# Editing an antibody Fv against a bacterial DUF6968 protein

The starting design is an antibody Fv that sits across a helix and the neighbouring strands of a bacterial DUF6968 domain-containing protein. The target sequence may represent just one domain of that protein.

Target: MSKLAPIPTDFTSIVASREFEIIQSGVLNKLIVQVGMPIQDVETVDGYDWRCPVRIIDGDTIRERRACGVDSFQALHLAMQLIQDEVNQIAAEEGSHVNLFS

Starting design: VH: EVKLVESGGGLVKPGGSLKLSCAASGFTLKDNVVSWVRQTADKRLEWVASIFVNGIILYSGSVKGRFTISRDIARNILYLQMSSLRSEDTAMYYCARLDVKKPAYDHWGQGTLVTVSS VL: DVVVTQTPLSLPVSLGDQASISCRSSEVLNNWFNLTYLEWYLQKPGQSPKLLIYKGSNRAPGVPDRFSGSGSGTDFTLKISRVEAEDLGVYYCFDNPIRSPKFGGGTKLEIK

Computed backbone of the complex, before any changes:
Amino acid sequence: MSKLAPIPTDFTSIVASREFEIIQSGVLNKLIVQVGMPIQDVETVDGYDWRCPVRIIDGDTIRERRACGVDSFQALHLAMQLIQDEVNQIAAEEGSHVNLFS
Amino acid sequence: EVKLVESGGGLVKPGGSLKLSCAASGFTLKDNVVSWVRQTADKRLEWVASIFVNGIILYSGSVKGRFTISRDIARNILYLQMSSLRSEDTAMYYCARLDVKKPAYDHWGQGTLVTVSS
Amino acid sequence: DVVVTQTPLSLPVSLGDQASISCRSSEVLNNWFNLTYLEWYLQKPGQSPKLLIYKGSNRAPGVPDRFSGSGSGTDFTLKISRVEAEDLGVYYCFDNPIRSPKFGGGTKLEIK
């Protein structure tokens, strides 16, 4: 059997975006989270599963992630949970303060 | 020892101007957030303005356009230039340091009284 | 604008009593993200406010463990398990979103 392909993180399009303000060590910046269109390109032994790409933009730092699911709905749901966890982890860092940009 | 000392308060007429100072020691304004917070006679507290480490400034809606926060990094002094003063601006004005690790206001000065009266 | 409602306005106690002070924000700040920036301050007569609790439940250095903060979303509580004379004064909650931080109206903790 051939080895399964690595799971990509790239976007085809942005489905939703949310902007926060963040204070880290007294510096006020933006934090942007983005979710992309779910894509059925995750190779499995029985076919293809779905991934939902996630991008976290924290000042100059860009992190690209993804969540995988058996359908597009599950992949999207898990991507939203991933975003929630990432934002909460950033907010838990010493000296961090994160709010919705309004 | 962290200290904040406000000065420049006094009696002014409505429509007048006043400049408050906050002398900071034991830390640098370059690397810390310091804000103005005021307390009216009924003991209500109101955030007034903040200047962040990267120079971004935020004002409460009640003072935006009338007050200007600034800092002199070399002298380690925070300022509040107040203009178009109203009777509702009468308050004790505190400066308070936002501890960058919490973050929260962990040190406050003693305050300086501003009275706006005819 | 955010409205921060603090109850009660006055809380008469005997020394050694348990005390409970409530703070409610009108704005549901990031319930889905569970971001909490509620602070508690004590102002004793003739003094400046002093930080007690930050981020909802973290005690500031030097604050006795008889003080505890709890809550999430819009509803927060400060509890004092055994009130001492040094605890008397006015307590303020502070809802600290970056752009429009707001203090509660205060709760005076005083002897019956």

Binder residues are marked HC (heavy chain) or LC (light chain), and unmarked residues belong to the target. Numbering is sequential along each chain rather than following an antibody scheme.

HC CDR2 rests on the target hairpin from Ile23 to Leu28, while HC CDR3 reaches Ser25, Glu94, Gly95 and His97. LC CDR1 covers Phe20, Val98 and the helix face bearing Gln84, Val87 and Ala91. LC CDR3 lies against the strands around Glu21 and Asn99.

All structures here are computed, and every effect is judged from the modelled interface rather than measured. Each step edits the working design, the best so far, and is compared with it.

## Step 1: LC R99N

LC Arg99, in CDR3, lies against Glu21 and forms a salt bridge with it. With asparagine in its place, predicted affinity holds steady, and the edit is not kept.

LC Asn99 still touches Glu21 and also hydrogen-bonds to Ser102. That new bond may offset the lost charge pair.

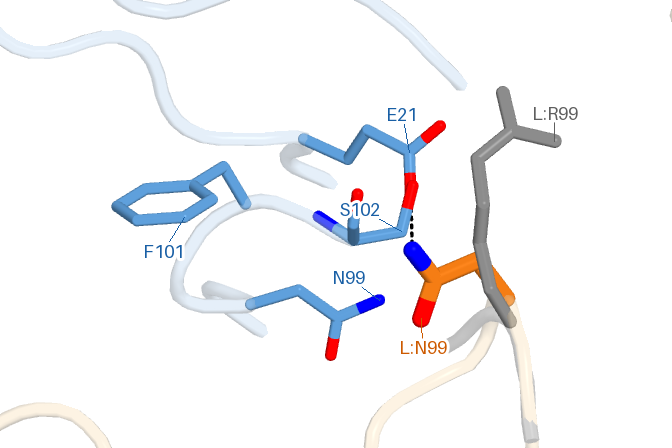
LC R99N with target Glu21, Asn99, Phe101 and Ser102, coloured as in all close-ups: old side chain gray, new one orange, target residues blue. Each close-up shows one of several predicted models, with close polar atoms joined by dashes; the text goes by what most predictions agree on, which may be fewer bonds.

## Step 2: LC Y37W + P97N

LC Tyr37, in CDR1, contacts His97 and Val98 and hydrogen-bonds to the Val98 backbone. LC Pro97, in CDR3, only grazes Asn99. Predicted affinity increases, and both edits enter the working design.

LC Trp37 covers the same residues, although this model lacks the hydrogen bond, and LC Asn97 remains marginal. A broader ring against the strand or a loop freed from proline could help, but the contacts single out neither.

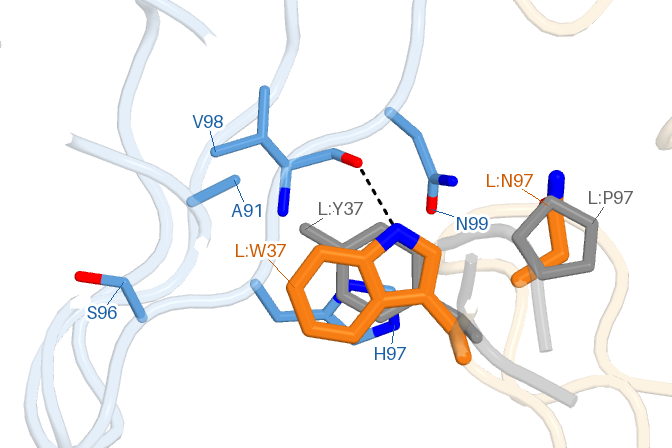
LC Y37W + P97N with target Ala91, Ser96, His97, Val98 and Asn99.

## Step 3: HC V100H + LC N34L + LC I98Q

HC Val100 touches Ser25, and the backbone of LC Asn34 bonds to Asn88. LC Ile98 nestles among Glu21, Ile22, Ile23, Leu28, His97 and Asn99, with a backbone hydrogen bond to Asn99. The combination decreases predicted affinity and is dropped.

HC His100 still meets Ser25, but LC Leu34 has no stable contact. LC Gln98 retains only Ile23 and Asn99, including the backbone bond, and LC Arg99 loses Glu21. A polar amide plausibly fits this partly hydrophobic site poorly, though the other edits may share the cost.

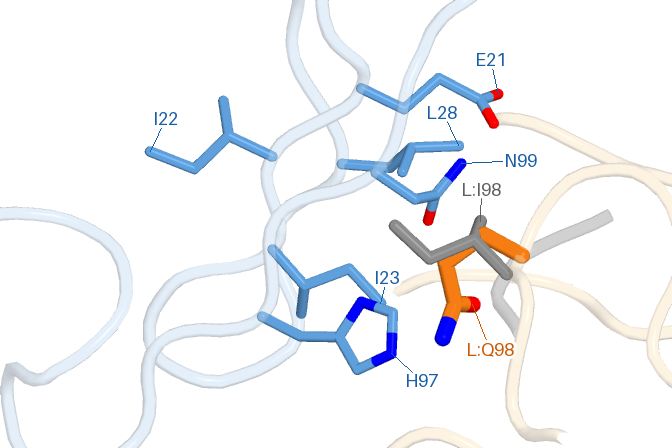
LC I98Q with target Glu21, Ile22, Ile23, Leu28, His97 and Asn99.

## Step 4: HC P103L

HC Pro103, in CDR3, rests against His97. Leucine leaves predicted affinity essentially unchanged, so proline stays.

HC Leu103 spreads over Gly95 and Ser96 as well as His97. These small residues probably offer little extra hydrophobic surface to bury.

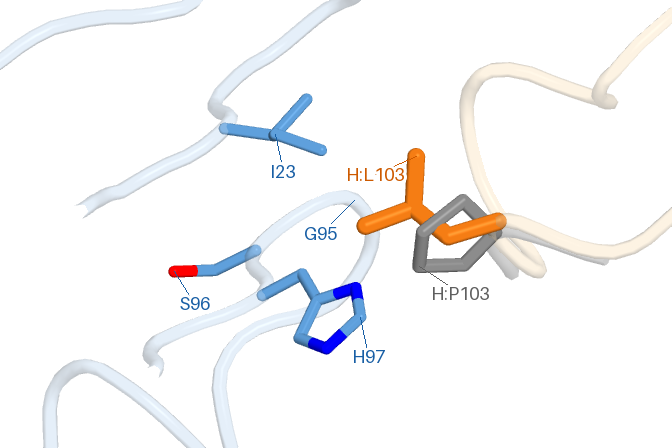
HC P103L with target Ile23, Gly95, Ser96 and His97.

## Step 5: LC W32Y + F33I + N96S

In the working design, LC Trp32 covers Arg18, Phe20, Ile83, Gln84 and Val87, and its backbone bonds to Gln84. LC Phe33 meets Phe20, Val87 and Val98. LC Asn96 touches His97 and bonds to it through its own backbone. Together the edits increase predicted affinity, and all are carried forward.

LC Tyr32 keeps Phe20, Gln84 and Val87 and adds hydrogen bonds to Asn88 and the Gln84 backbone. LC Ile33 contacts Phe20 and Val98, LC Ser96 preserves the His97 bond, and LC Asn34 now rests on Asn88. Smaller side chains may let CDR1 settle against the helix, but this step cannot divide the credit.

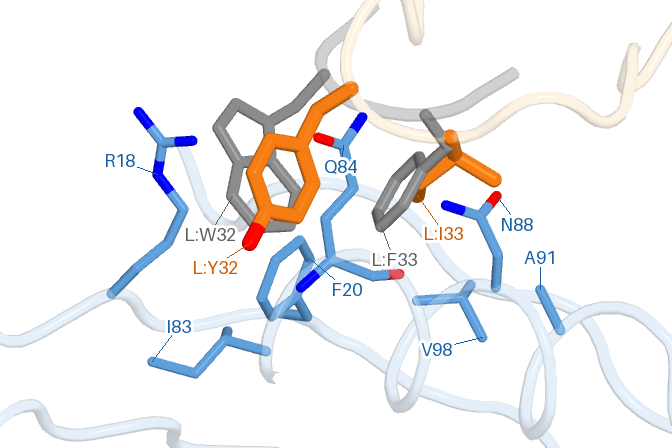
LC W32Y + F33I with target Arg18, Phe20, Ile83, Gln84, Asn88, Ala91 and Val98.

## Step 6: LC N34Q

LC Asn34 lies against Asn88 on the helix and bonds to it through its backbone. There is no appreciable change in predicted affinity, and asparagine is retained.

LC Gln34 makes the same contacts, so the longer amide apparently finds nothing new to reach.

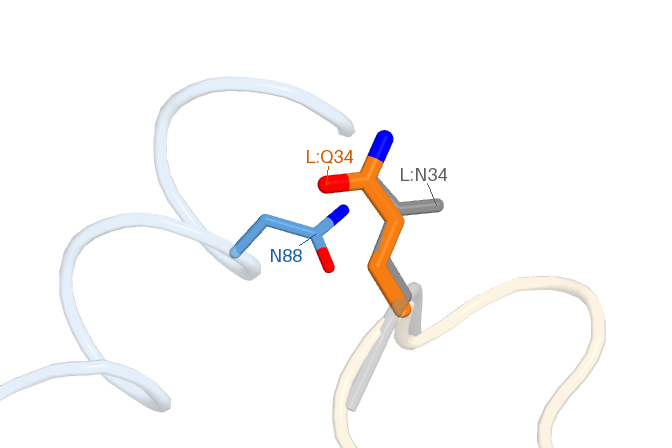
LC N34Q with target Asn88.

## Step 7: HC I56Y + HC P103Q + LC Y32N

HC Ile56 touches Leu28, and HC Pro103 touches His97. LC Tyr32 spans Phe20, Gln84 and Val87, with hydrogen bonds to Gln84 and Asn88. Predicted affinity decreases sharply, and the set is discarded.

HC Tyr56 still meets Leu28. HC Gln103 contacts Ser96 and His97 and bonds to the Gly95 backbone, while HC Lys101 loses its own bond there. LC Asn32 holds only Gln84. Withdrawing from hydrophobic Phe20 and Val87 may contribute, but the heavy-chain edits could matter as much.

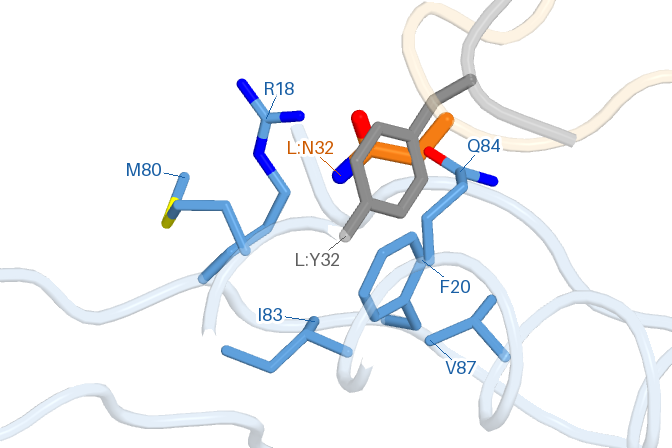
LC Y32N with target Arg18, Phe20, Met80, Ile83, Gln84 and Val87.

## Step 8: HC F52W + LC I98L

HC Phe52 sits on Ile23 and Leu28. LC Ile98 shares those partners and also reaches Glu21, Ile22, His97 and Asn99. This pair brings a large decrease in predicted affinity and is not adopted.

HC Trp52 adds Gly26, but LC Leu98 loses Ile22, Leu28 and Asn99, along with the backbone bond. Farther away, LC Tyr32 loses hydrogen bonds to the helix and LC Ile33 leaves Phe20. A bulkier ring beside a differently branched side chain may shift the whole Fv, suggesting that hydrophobicity needs the matching shape here.

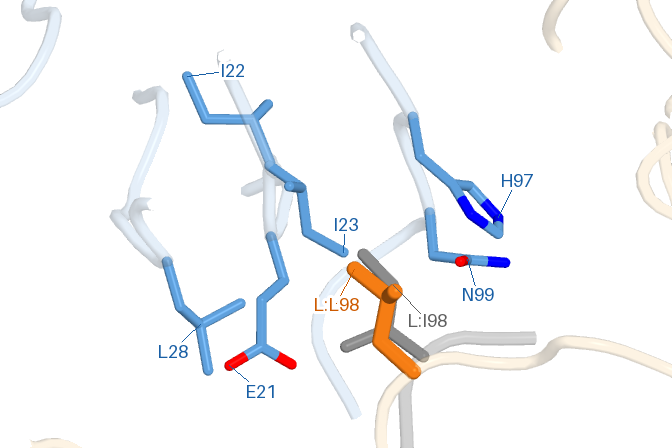
LC I98L with target Glu21, Ile22, Ile23, Leu28, His97 and Asn99.

## Step 9: HC K101G

HC Lys101 lies along Glu94 and forms a backbone-to-backbone hydrogen bond with Gly95. Removing the side chain leaves predicted affinity about level, and the working design keeps lysine.

HC Gly101 preserves the bond, while the Glu94 contact disappears and LC Trp37 slips off Ala91. The backbone seems to do the useful work at this position.

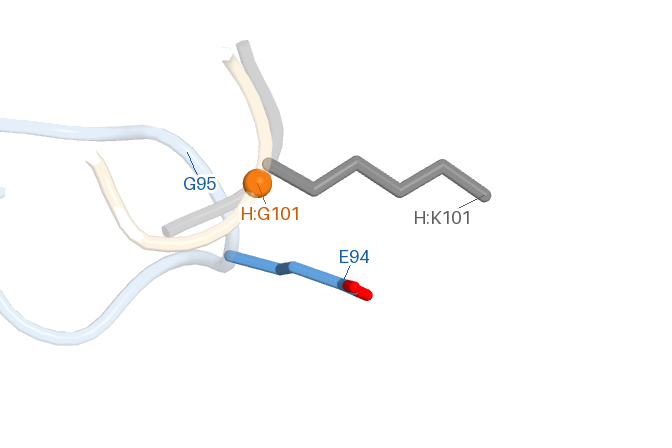
HC K101G with target Glu94 and Gly95.

## Step 10: LC K55R

LC Lys55, in CDR2, only brushes Ala91, Glu93 and Ser96 in the working design. Predicted affinity is much the same with arginine, which is not taken forward.

LC Arg55 hydrogen-bonds to the backbones of Ala91 and Ser96, while LC Trp37 loses Ala91. The new bonds may merely replace bonds to water, or be offset by the lost packing.

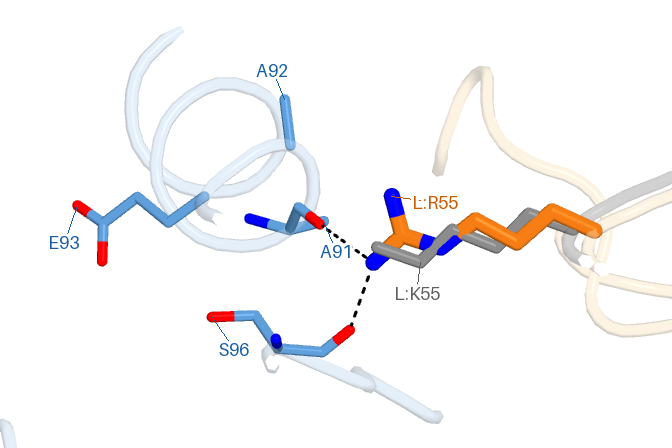
LC K55R with target Ala91, Ala92, Glu93 and Ser96.

## Step 11: LC Y32L + W37Y

LC Tyr32 bridges Phe20 and the helix. LC Trp37 by now contacts Ala91, His97 and Val98 and bonds to the Val98 backbone. Predicted affinity shows no clear change, and neither edit is kept.

LC Leu32 only skims Gln84 and Asn88. LC Tyr37 retains His97 and the Val98 bond, and LC Leu35 loses Ala92. The thinner contacts do not explain this outcome, which cautions against treating either original ring as essential.

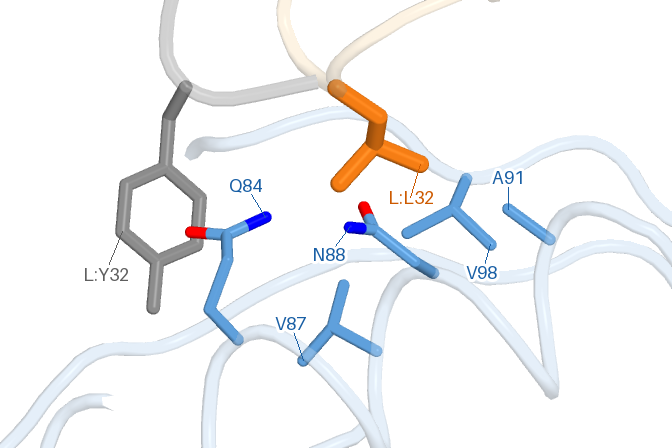
LC Y32L with target Gln84, Val87, Asn88, Ala91 and Val98, the old binder laid onto the new pose.

## Step 12: LC L35I

LC Leu35 rests on Ala91 and Ala92 at the end of the helix. Isoleucine increases predicted affinity and joins the working design.

LC Ile35 touches the same alanines, while LC Trp37 trades Ala91 for Ser96. Branching nearer the backbone may suit this flat surface or steady the loop, though the contacts alone do not settle why.

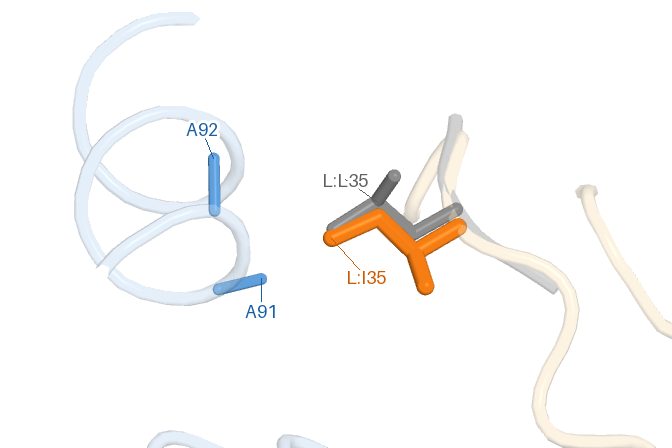
LC L35I with target Ala91 and Ala92.

## Step 13: LC N31K

LC Asn31, in CDR1, has no lasting contact with the target. Lysine makes no real difference to predicted affinity and is set aside.

LC Lys31 also finds no partner, so its charge probably stays in solvent. Its neighbour LC Tyr32 shifts toward Leu100, giving up packing on Phe20 and Gln84 and its bond to the Gln84 backbone without evident cost.

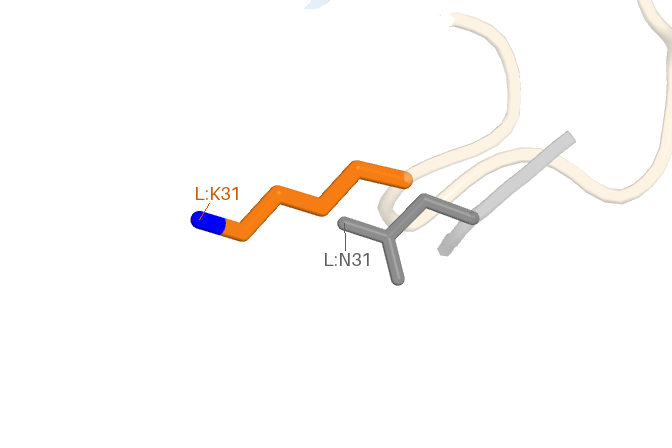
LC N31K, with no target residue close enough to be drawn.

## Step 14: HC V53T + LC Y32L + LC W37Y

HC Val53 contacts Gly26 and Val27 and pairs its backbone with that of Gly26. LC Tyr32 holds Phe20 and the helix, and LC Trp37 lies along Ser96, His97 and Val98. Here predicted affinity decreases, so the working design stands.

HC Thr53 adds a hydrogen bond to Gly26 but loses Val27. LC Leu32 moves to Arg18 and Leu100 while keeping a backbone bond to Gln84, LC Tyr37 loses Ser96, and LC Ile33 leaves Val87. The light-chain pair is neutral in step 11, which points toward the polar threonine as the cost. However, LC Ile35 is also new since then and may alter how that pair fits.

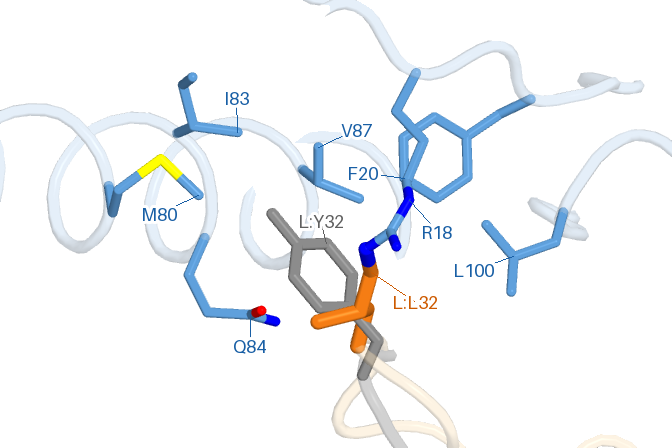
LC Y32L with target Arg18, Phe20, Met80, Ile83, Gln84, Val87 and Leu100.

## Step 15: LC I33F

LC Ile33 now sits among Phe20, Val87, Val98 and Asn99. Restoring the original phenylalanine decreases predicted affinity, and isoleucine stays.

LC Phe33 touches only Phe20 and Val87. LC Tyr32 loses its bonds to Asn88 and the Gln84 backbone, and LC Asn34 no longer packs against Asn88. The ring probably props the loop away from the helix, which supports a role for LC F33I in the step 5 gain.

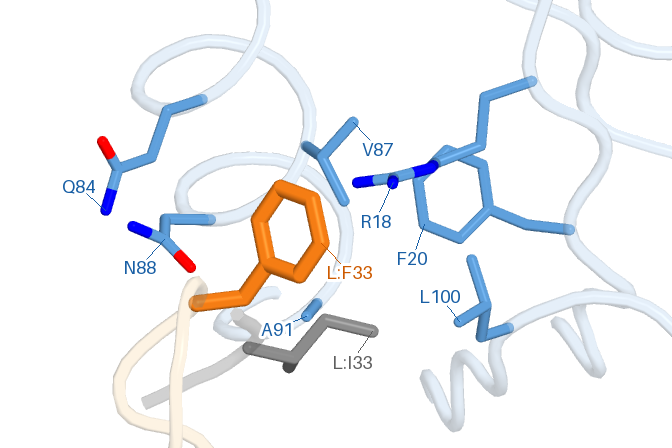
LC I33F with target Arg18, Phe20, Gln84, Val87, Asn88, Ala91 and Leu100.

## The final design

The best design overall carries LC W32Y + F33I + L35I + Y37W + N96S + P97N, with the heavy chain unchanged. Its predicted affinity is far higher than at the start, and its interface is modelled with confidence.

Final design: VH: EVKLVESGGGLVKPGGSLKLSCAASGFTLKDNVVSWVRQTADKRLEWVASIFVNGIILYSGSVKGRFTISRDIARNILYLQMSSLRSEDTAMYYCARLDVKKPAYDHWGQGTLVTVSS VL: DVVVTQTPLSLPVSLGDQASISCRSSEVLNNYINITWLEWYLQKPGQSPKLLIYKGSNRAPGVPDRFSGSGSGTDFTLKISRVEAEDLGVYYCFDSNIRSPKFGGGTKLEIK

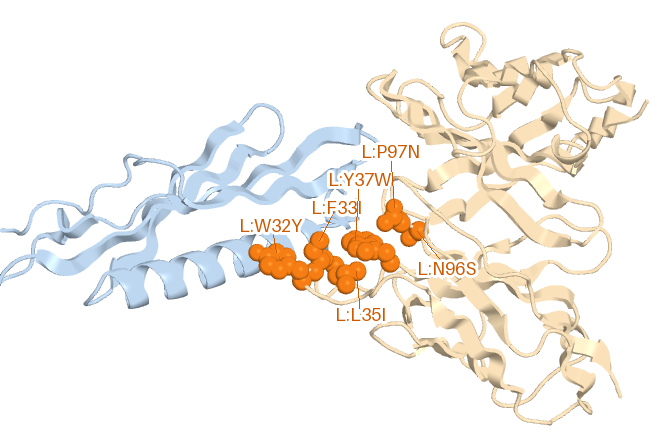
The whole final complex, with the target pale blue, the binder pale orange and side chains that differ from the start as orange spheres.

## What this target wants from a binder

The predictions favor compact, branched hydrophobic side chains in LC CDR1. The clearest evidence is for isoleucine over phenylalanine at LC 33, between Phe20, Val87 and Val98, and isoleucine over leucine at LC 35, against Ala91 and Ala92. They also favor, less firmly, tyrosine at LC 32 against the helix and tryptophan at LC 37 along His97 and Val98. LC Ser96 and LC Asn97 come with the gains but are never tested alone.

Around the hairpin, the models favor keeping LC Ile98, HC Phe52, HC Val53 and HC Ile56 as nonpolar partners for Ile23, Val27 and Leu28. Bulkier, more polar or differently branched replacements there, and asparagine at LC 32, are best avoided, although each is tested only in combination.

The favored design also keeps hydrogen bonds from its backbone to Gly26, Gln84, Asn88, Gly95, His97 and Asn99. Changing charge or adding reach at the edges, as at LC 31, LC 55, LC 99, HC 101 and HC 103, brings no predicted benefit with the residues tried.